Peptide deformylase is the bacterial metalloenzyme that removes the formyl group from the N-terminus of newly made proteins. The site addressed here combined a helical surface bearing aromatic and acidic side chains with a neighbouring cleft lined by loops, strands and another helix. The binder was a 64-residue miniprotein that presented its third helix and C-terminal tail to this site.

Target sequence: MKYAVTTFGNPVLRKKAVEIKAVTQDIKDLAASMLETMYAEQGLGLAAEQVGRTEAICVVDVPPDCQGAEFVELNAPVKMPLVLLNPVVSDPEGSLRRKEGCLSFPDLYAEVTRPRSCTVAYMGLDGRHYEARVHGMLARAVQHEVDHLNGVLLVDKMSPTQKALSAGKLRRIKKETLEDSNQARA

Starting binder sequence: MPLNRLPTDAEVHEIARTYSKEELKAVVAYLSYLIERVTDPEDRLALLRARHRIQRAITKRVRF

Computed backbone of the complex, before any changes:
Amino acid sequence: MKYAVTTFGNPVLRKKAVEIKAVTQDIKDLAASMLETMYAEQGLGLAAEQVGRTEAICVVDVPPDCQGAEFVELNAPVKMPLVLLNPVVSDPEGSLRRKEGCLSFPDLYAEVTRPRSCTVAYMGLDGRHYEARVHGMLARAVQHEVDHLNGVLLVDKMSPTQKALSAGKLRRIKKETLEDSNQARA
Amino acid sequence: MPLNRLPTDAEVHEIARTYSKEELKAVVAYLSYLIERVTDPEDRLALLRARHRIQRAITKRVRF
């Protein structure tokens, strides 16, 4: 089942995600639907709030060709796709500044500085706990999705100059989000 | 790719590396056709992953 992606201005995107206590069939179905939605929207990641859910789950699929040549071997133990329940990021190392887009901010890209590498601790769909060390584009995707689960959005990572230059787009996205909500009510 | 066998991750990777942009678009169209017809959830997800790999070779802009 494919979801509609929530866009900036939807209050759900600002909520802190709720811890998943048990891997129920509903959670497994949500994970499968989130993967389908991410692929249909051509994203490298997706958080539950982007499909209107508030469980602490995100999905990531960054193929080796997208990881950066210097990071492919370092990331090799981490198999795609990732389904991350209750993810926690720690042990940041290094720094990279790269352009990021977000499915919740159509046609908007911004320069974002993030740690080059980090560790993500999470629960899998089997209910077991895992840790993975991730690098480059993969680390960026994981950190971006975990930000979503904490109500932290791309706009929060933009400099004042970037926000000023994007103000028209940001207002348009919010306006369209409100219009879509009014159409659903009508 | 044959209708009776899903492509392996290695085969998809090699296609993504070696095919022209036009050939890759044709592969995307074919995978989309299969996705619409497959009933097994595991097969559907595998096809979606394969298409994802190919689309990333065509599209340089990335979103999360």

All structures and binding effects described here were computed, and none is an experimental finding. Each variant was compared with its parent, the best design up to that point.

L45E+R56E was predicted to weaken binding severely. In the parent, binder Leu45 lay against target Leu35 and Tyr39, while binder Arg56 hydrogen-bonded to the target's Gln42 backbone and touched its Leu44, Pro63 and Cys66. The variant could not be placed reliably. Carboxylates probably suited these largely nonpolar patches poorly, although the two effects could not be separated.

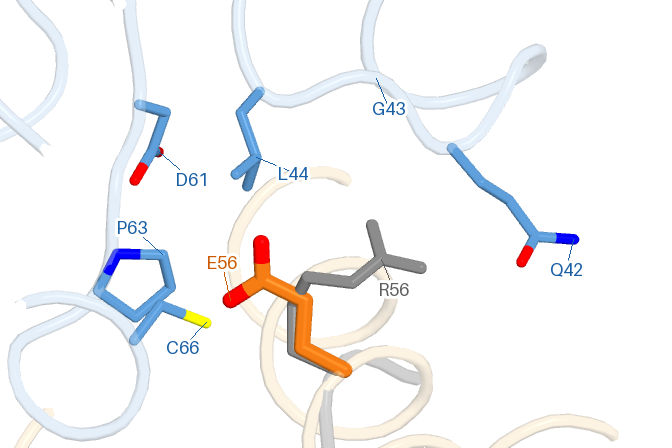
R56E on the parent's pose near target Gln42, Leu44, Pro63 and Cys66, with the old side chain gray, the new one orange and target residues blue. Throughout, dashed lines are the polar contacts of just the one model drawn; a bond that most other predictions lack is treated as absent in the text.

F64Y was predicted to be neutral. The binder's terminal Phe64 occupied a pocket formed by target Leu44, Glu100, Met137, Arg140, Ala141 and His144, with backbone hydrogen bonds to Gly101 and Leu103. Tyrosine lost the Met137 contact and the Leu103 bond but kept the rest, suggesting that the pocket could accommodate a hydroxyl without profiting from it.

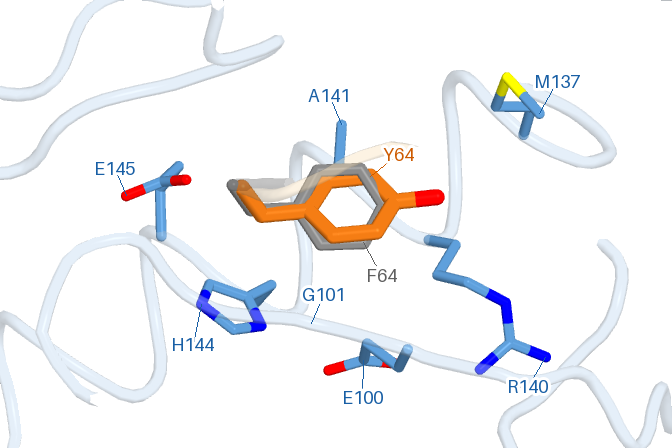
F64Y among target Glu100, Met137, Arg140, Ala141 and His144.

R61F+R63I was also predicted to leave binding about the same. Binder Arg61 had rested on target Tyr109, which phenylalanine only grazed. Isoleucine at binder position 63 gave up arginine's hydrogen bond to the target's Glu41 backbone, but preserved the main-chain bond to its Leu44 and the packing on Leu103 and Tyr109. Neither positive charge appeared essential.

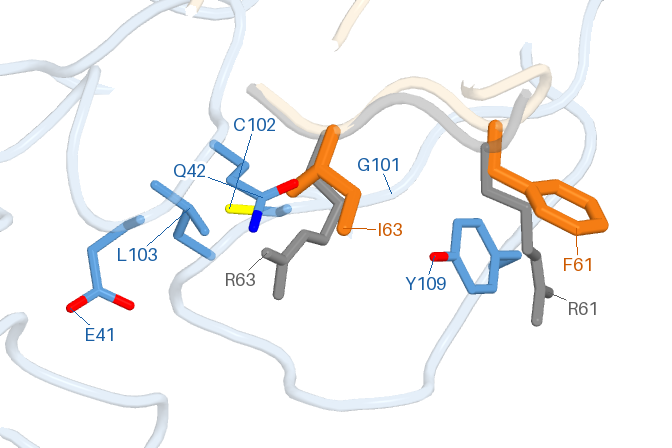
R61F and R63I near target Glu41, Leu103 and Tyr109.

The L48R+H52V variant was a poorer predicted binder. Binder Leu48 had packed against target Glu36 and Tyr39; arginine stayed on the ring and formed a salt bridge with Glu36. Binder His52 had touched target Tyr39 and Pro63 and hydrogen-bonded to the Asp61 backbone, whereas valine only packed on Tyr39 and Gln42. Losing that bond, or placing a β-branched residue in the helix, may have outweighed the new charge pairing, but neither substitution was tested alone.

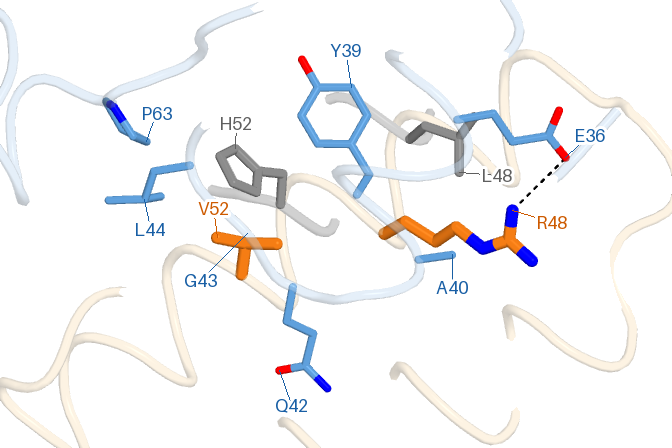
L48R and H52V beside target Glu36, Tyr39, Gln42 and Pro63.

R63Q was predicted to be harmless. Like isoleucine, glutamine lost the bond to target Glu41 while retaining the backbone bond to target Leu44 and contact with Leu103 and Tyr109. This binder position seemed to work mainly through its main chain.

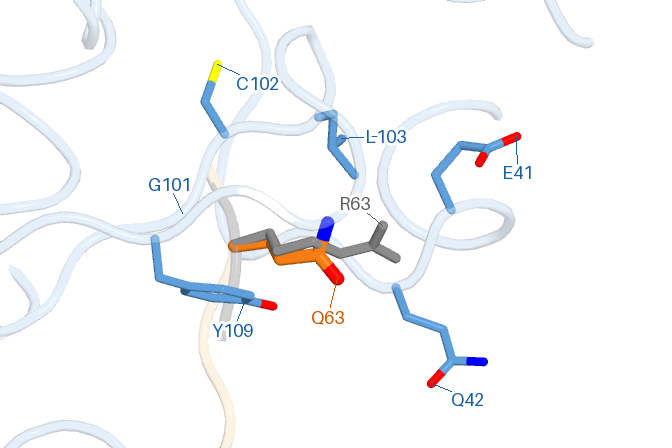
R63Q near target Glu41, Leu103 and Tyr109.

H13Q+R53H was predicted to strengthen binding, and the variant became the parent. At binder position 53, histidine replaced arginine's salt bridge to target Asp61 with a hydrogen bond and close packing, while remaining against target Pro63. Position 13, on the binder's first helix, merely brushed the target, at Asp65 before and Pro64 afterwards. A snugger fit at Asp61 was a possible explanation, but the gain could not be assigned to either substitution.

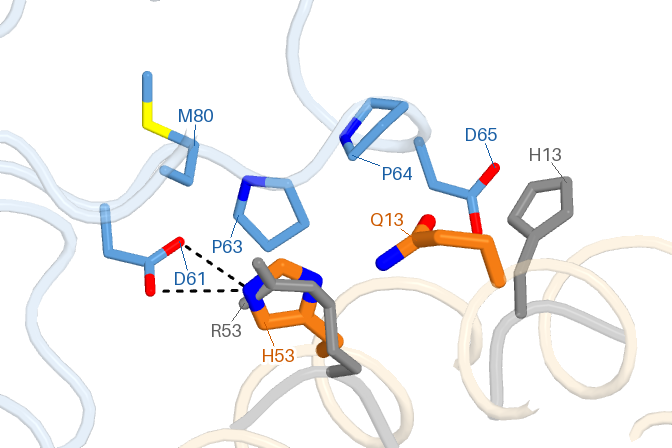
H13Q and R53H near target Asp61, Pro63, Pro64 and Asp65.

L45R+V62R was predicted to be strongly deleterious, and no dependable arrangement of the complex emerged. Binder Leu45 had covered target Leu35, Glu36 and Tyr39, and binder Val62 had packed on target Met137, with a backbone bond to Gly101. Long, charged side chains plausibly disrupted one or both hydrophobic contacts.

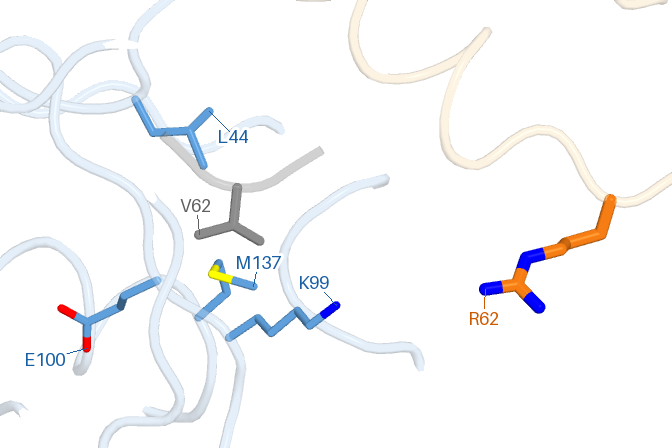
V62R, laid onto the parent's pose, near target Leu44, Glu100 and Met137.

For Q55R, the predicted effect was neutral. Binder Gln55 had scarcely reached target Gln42 in this parent. The longer arginine lay against it, but extra contact with this polar side chain apparently added little.

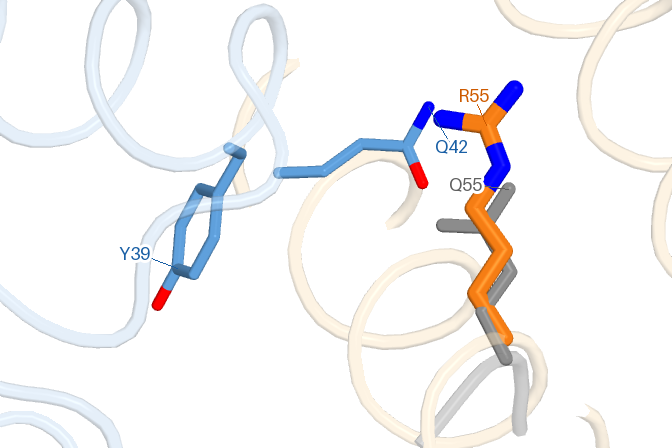
Q55R beside target Tyr39 and Gln42.

R44K+F64A was predicted to weaken binding greatly. Lysine preserved the salt bridge from binder position 44 to target Glu36. Alanine, however, made no lasting contact in place of binder Phe64, and the neighbouring Arg61 and Val62 lost their packing on target Tyr109 and Met137. Removal of the ring was the likelier cause, since a methyl group could hardly fill its pocket.

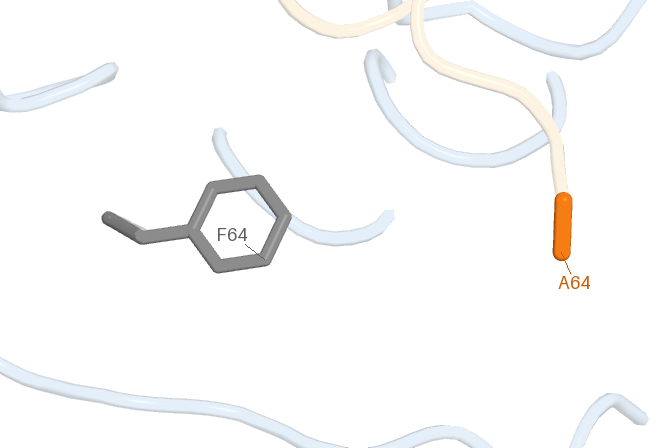
F64A, with the parent binder laid onto the variant's pose.

Q55Y+F64R gave a much poorer predicted binder. Binder Tyr55 gained a hydrogen bond to target Gln42, but binder Arg64 did not settle in the pocket. The binder shifted, and its Arg63 lost the backbone bond to target Leu44. Length was seemingly no replacement for an aromatic ring, and a positive charge may have been unwelcome near target Arg140.

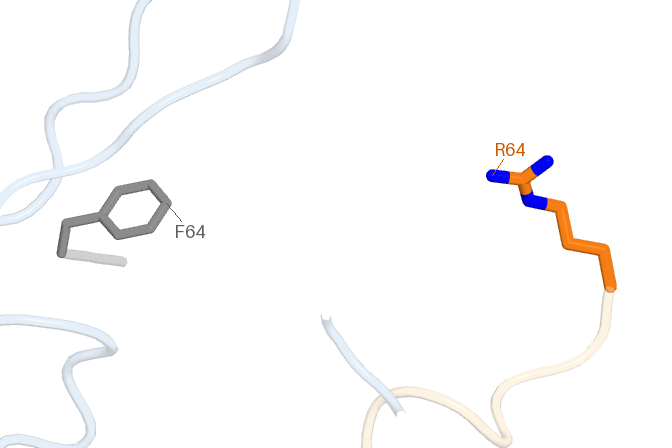
F64R, with the parent binder superposed on the variant's pose.

H53V+F64S was predicted to be very harmful, and its binding mode remained uncertain. Valine could not reproduce the side-chain hydrogen bond from binder His53 to target Asp61, and serine offered little nonpolar surface for the pocket. The result agreed with the other losses of an aromatic ring at binder position 64, although each had come with a second substitution.

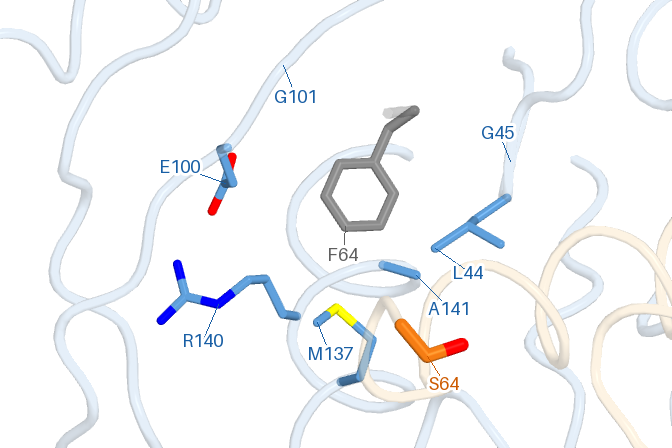
F64S, laid onto the parent's pose, among target Leu44, Glu100, Met137, Arg140 and Ala141.

T59R+R61P was predicted to weaken binding. Neither threonine nor arginine at binder position 59 engaged the target consistently. Proline at binder position 61 abolished arginine's packing and hydrogen bond with target Tyr109. Because phenylalanine had been tolerated there with little contact, proline's restriction of the tail backbone may have mattered more than the lost interactions.

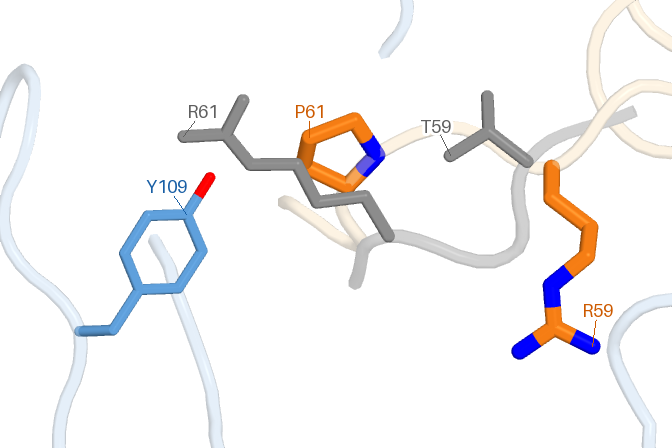
T59R and R61P near target Tyr109.

The R49E+R63F variant was predicted to bind about as well as its parent. At binder position 49, glutamate stayed on target Tyr39, but lost arginine's contact with Pro81 and brought a like charge close to target Asp61. Binder Phe63 dropped the bond to target Glu41, kept the backbone bond to Leu44 and added packing on Tyr109. The effects may have cancelled, or both may have been small.

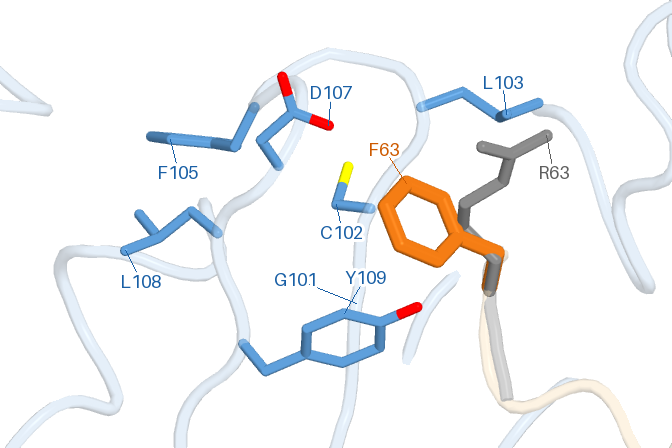
R63F beside target Gly101, Cys102, Leu103 and Tyr109.

R44L was predicted to be harmless. Binder Arg44 had formed a salt bridge with target Glu36, which leucine hardly touched. This ion pair evidently contributed little, as is common where water competes for the charges.

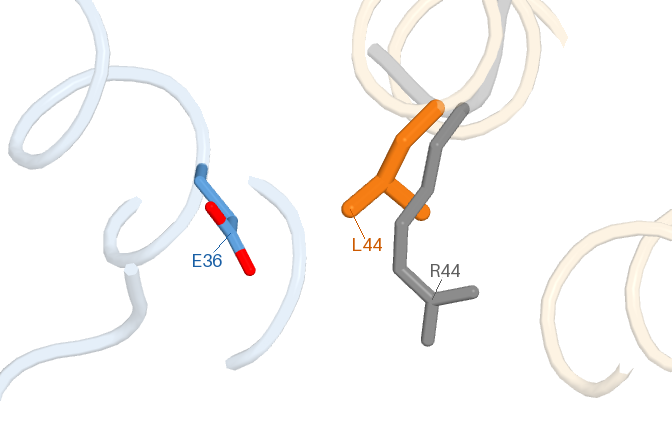
R44L next to target Glu36.

H53R+R56I was predicted to be beneficial and was carried forward. Restoring binder Arg53 recovered its salt bridge with target Asp61. At binder position 56, isoleucine kept arginine's contact with target Leu44 and relinquished Pro63 and Cys66. Nearby, binder Arg49 gained a salt bridge to target Asp61 and a hydrogen bond to the Met80 backbone, while binder His52 moved from target Asp61 and Pro63 toward Gln42. Since position 53 had simply reverted, a compact hydrophobe against target Leu44 was an attractive explanation, though R56I was not tested alone.

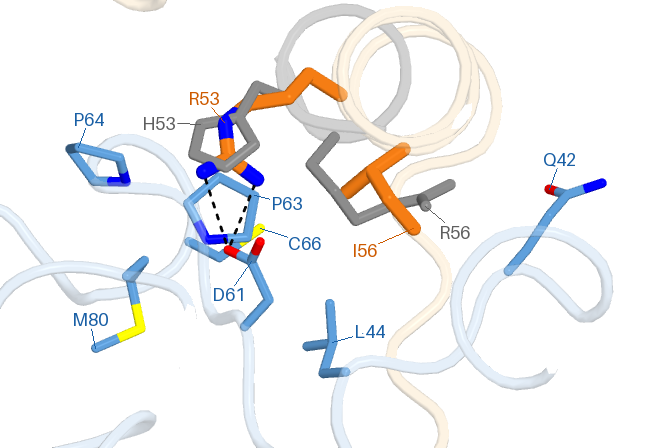
H53R and R56I near target Leu44, Asp61, Pro63 and Cys66.

H52N yielded a better predicted binder, which became the parent. In the repositioned helix, binder His52 had packed on target Tyr39 and Gln42 and hydrogen-bonded to the Gly43 backbone. Asparagine had the same partners, so the contacts did not explain the gain. Its smaller amide may have made that bond with less crowding, a bond unavailable to the valine side chain tried earlier.

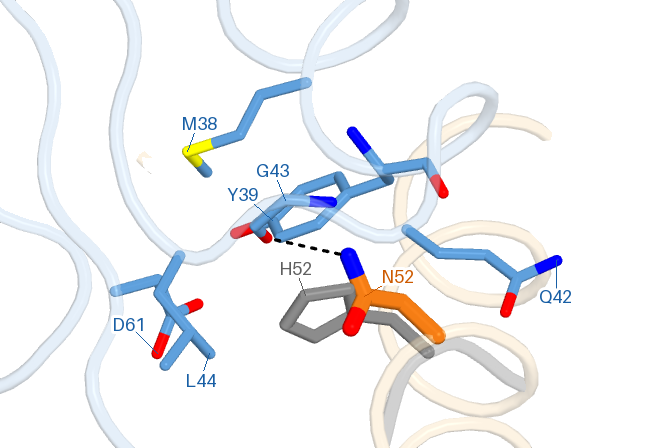
H52N among target Tyr39, Gln42 and Gly43.

Q55R+V62F was predicted to be neutral. Binder Arg55 lay on target Gln42, as glutamine had. Binder Phe62 retained valine's packing on target Leu44 and Met137, reached Cys66 and made a backbone bond to Gly101, while binder Arg49 lost its bond to target Met80. There appeared to be room for a larger hydrophobe, but no net advantage.

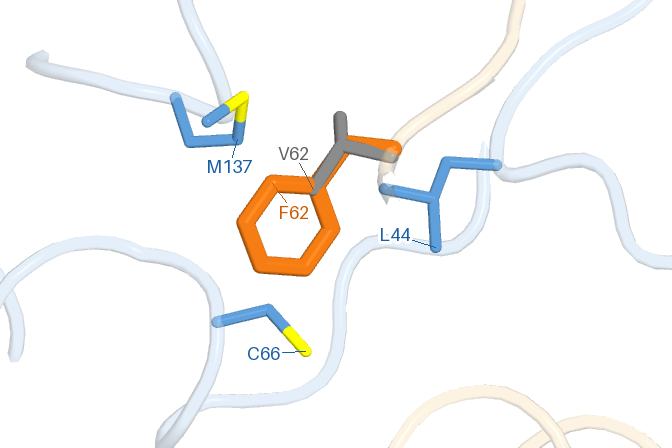
V62F beside target Leu44, Cys66 and Met137.

With R53W+Q55N, predicted binding was essentially unchanged. Binder Arg53 had rested on target Pro63 in this parent; tryptophan extended that contact to Asp61 and Pro64 and hydrogen-bonded to Asp61. Binder Asn55 remained against target Gln42. The broader contact brought no evident benefit, suggesting that this surface accepted several kinds of hydrogen-bond donor.

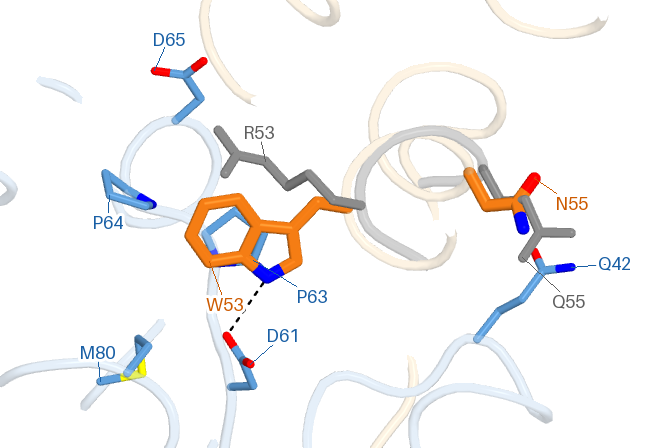
R53W and Q55N near target Gln42, Asp61, Pro63 and Pro64.

The best design overall carried H13Q+H52N+R56I, position 53 having returned to arginine. It was a far better predicted binder than the starting design, and its interface was modelled with confidence.

Final binder sequence: MPLNRLPTDAEVQEIARTYSKEELKAVVAYLSYLIERVTDPEDRLALLRARNRIQIAITKRVRF

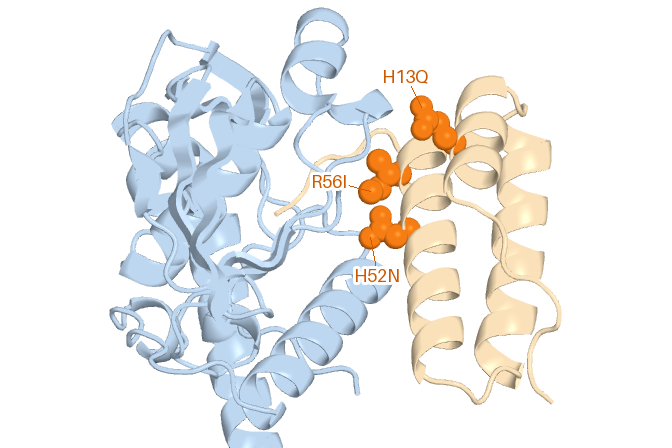
The final complex, with the target pale blue, the binder pale orange and side chains that differ from the start shown as orange spheres.

Taken together, the predictions favored a binder anchored by its tail and supported by its third helix. The tail called for phenylalanine or tyrosine at position 64, in the pocket beside target Arg140, Ala141 and His144, and a hydrophobe at 62 against target Met137. Its main chain bonded to target Leu44, Gly101 and Leu103, with wide freedom of side chain at binder position 63. On the helix, the favored residues were leucines at 45 and 48 over target Tyr39, asparagine at 52 near the target's Gly43 backbone, and isoleucine at 56 against target Leu44. Binder position 53 accepted arginine, histidine or tryptophan near target Asp61 and Pro63, while positions 44 and 55 were permissive.

The predictions disfavored small or charged residues at binder position 64, charge at 45 or 62, glutamate at 56, proline at 61, and arginine at 48 with valine at 52, although all these warnings came from paired substitutions. Nonpolar fit and hydrogen bonds to the target's backbone appeared to matter more than additional salt bridges.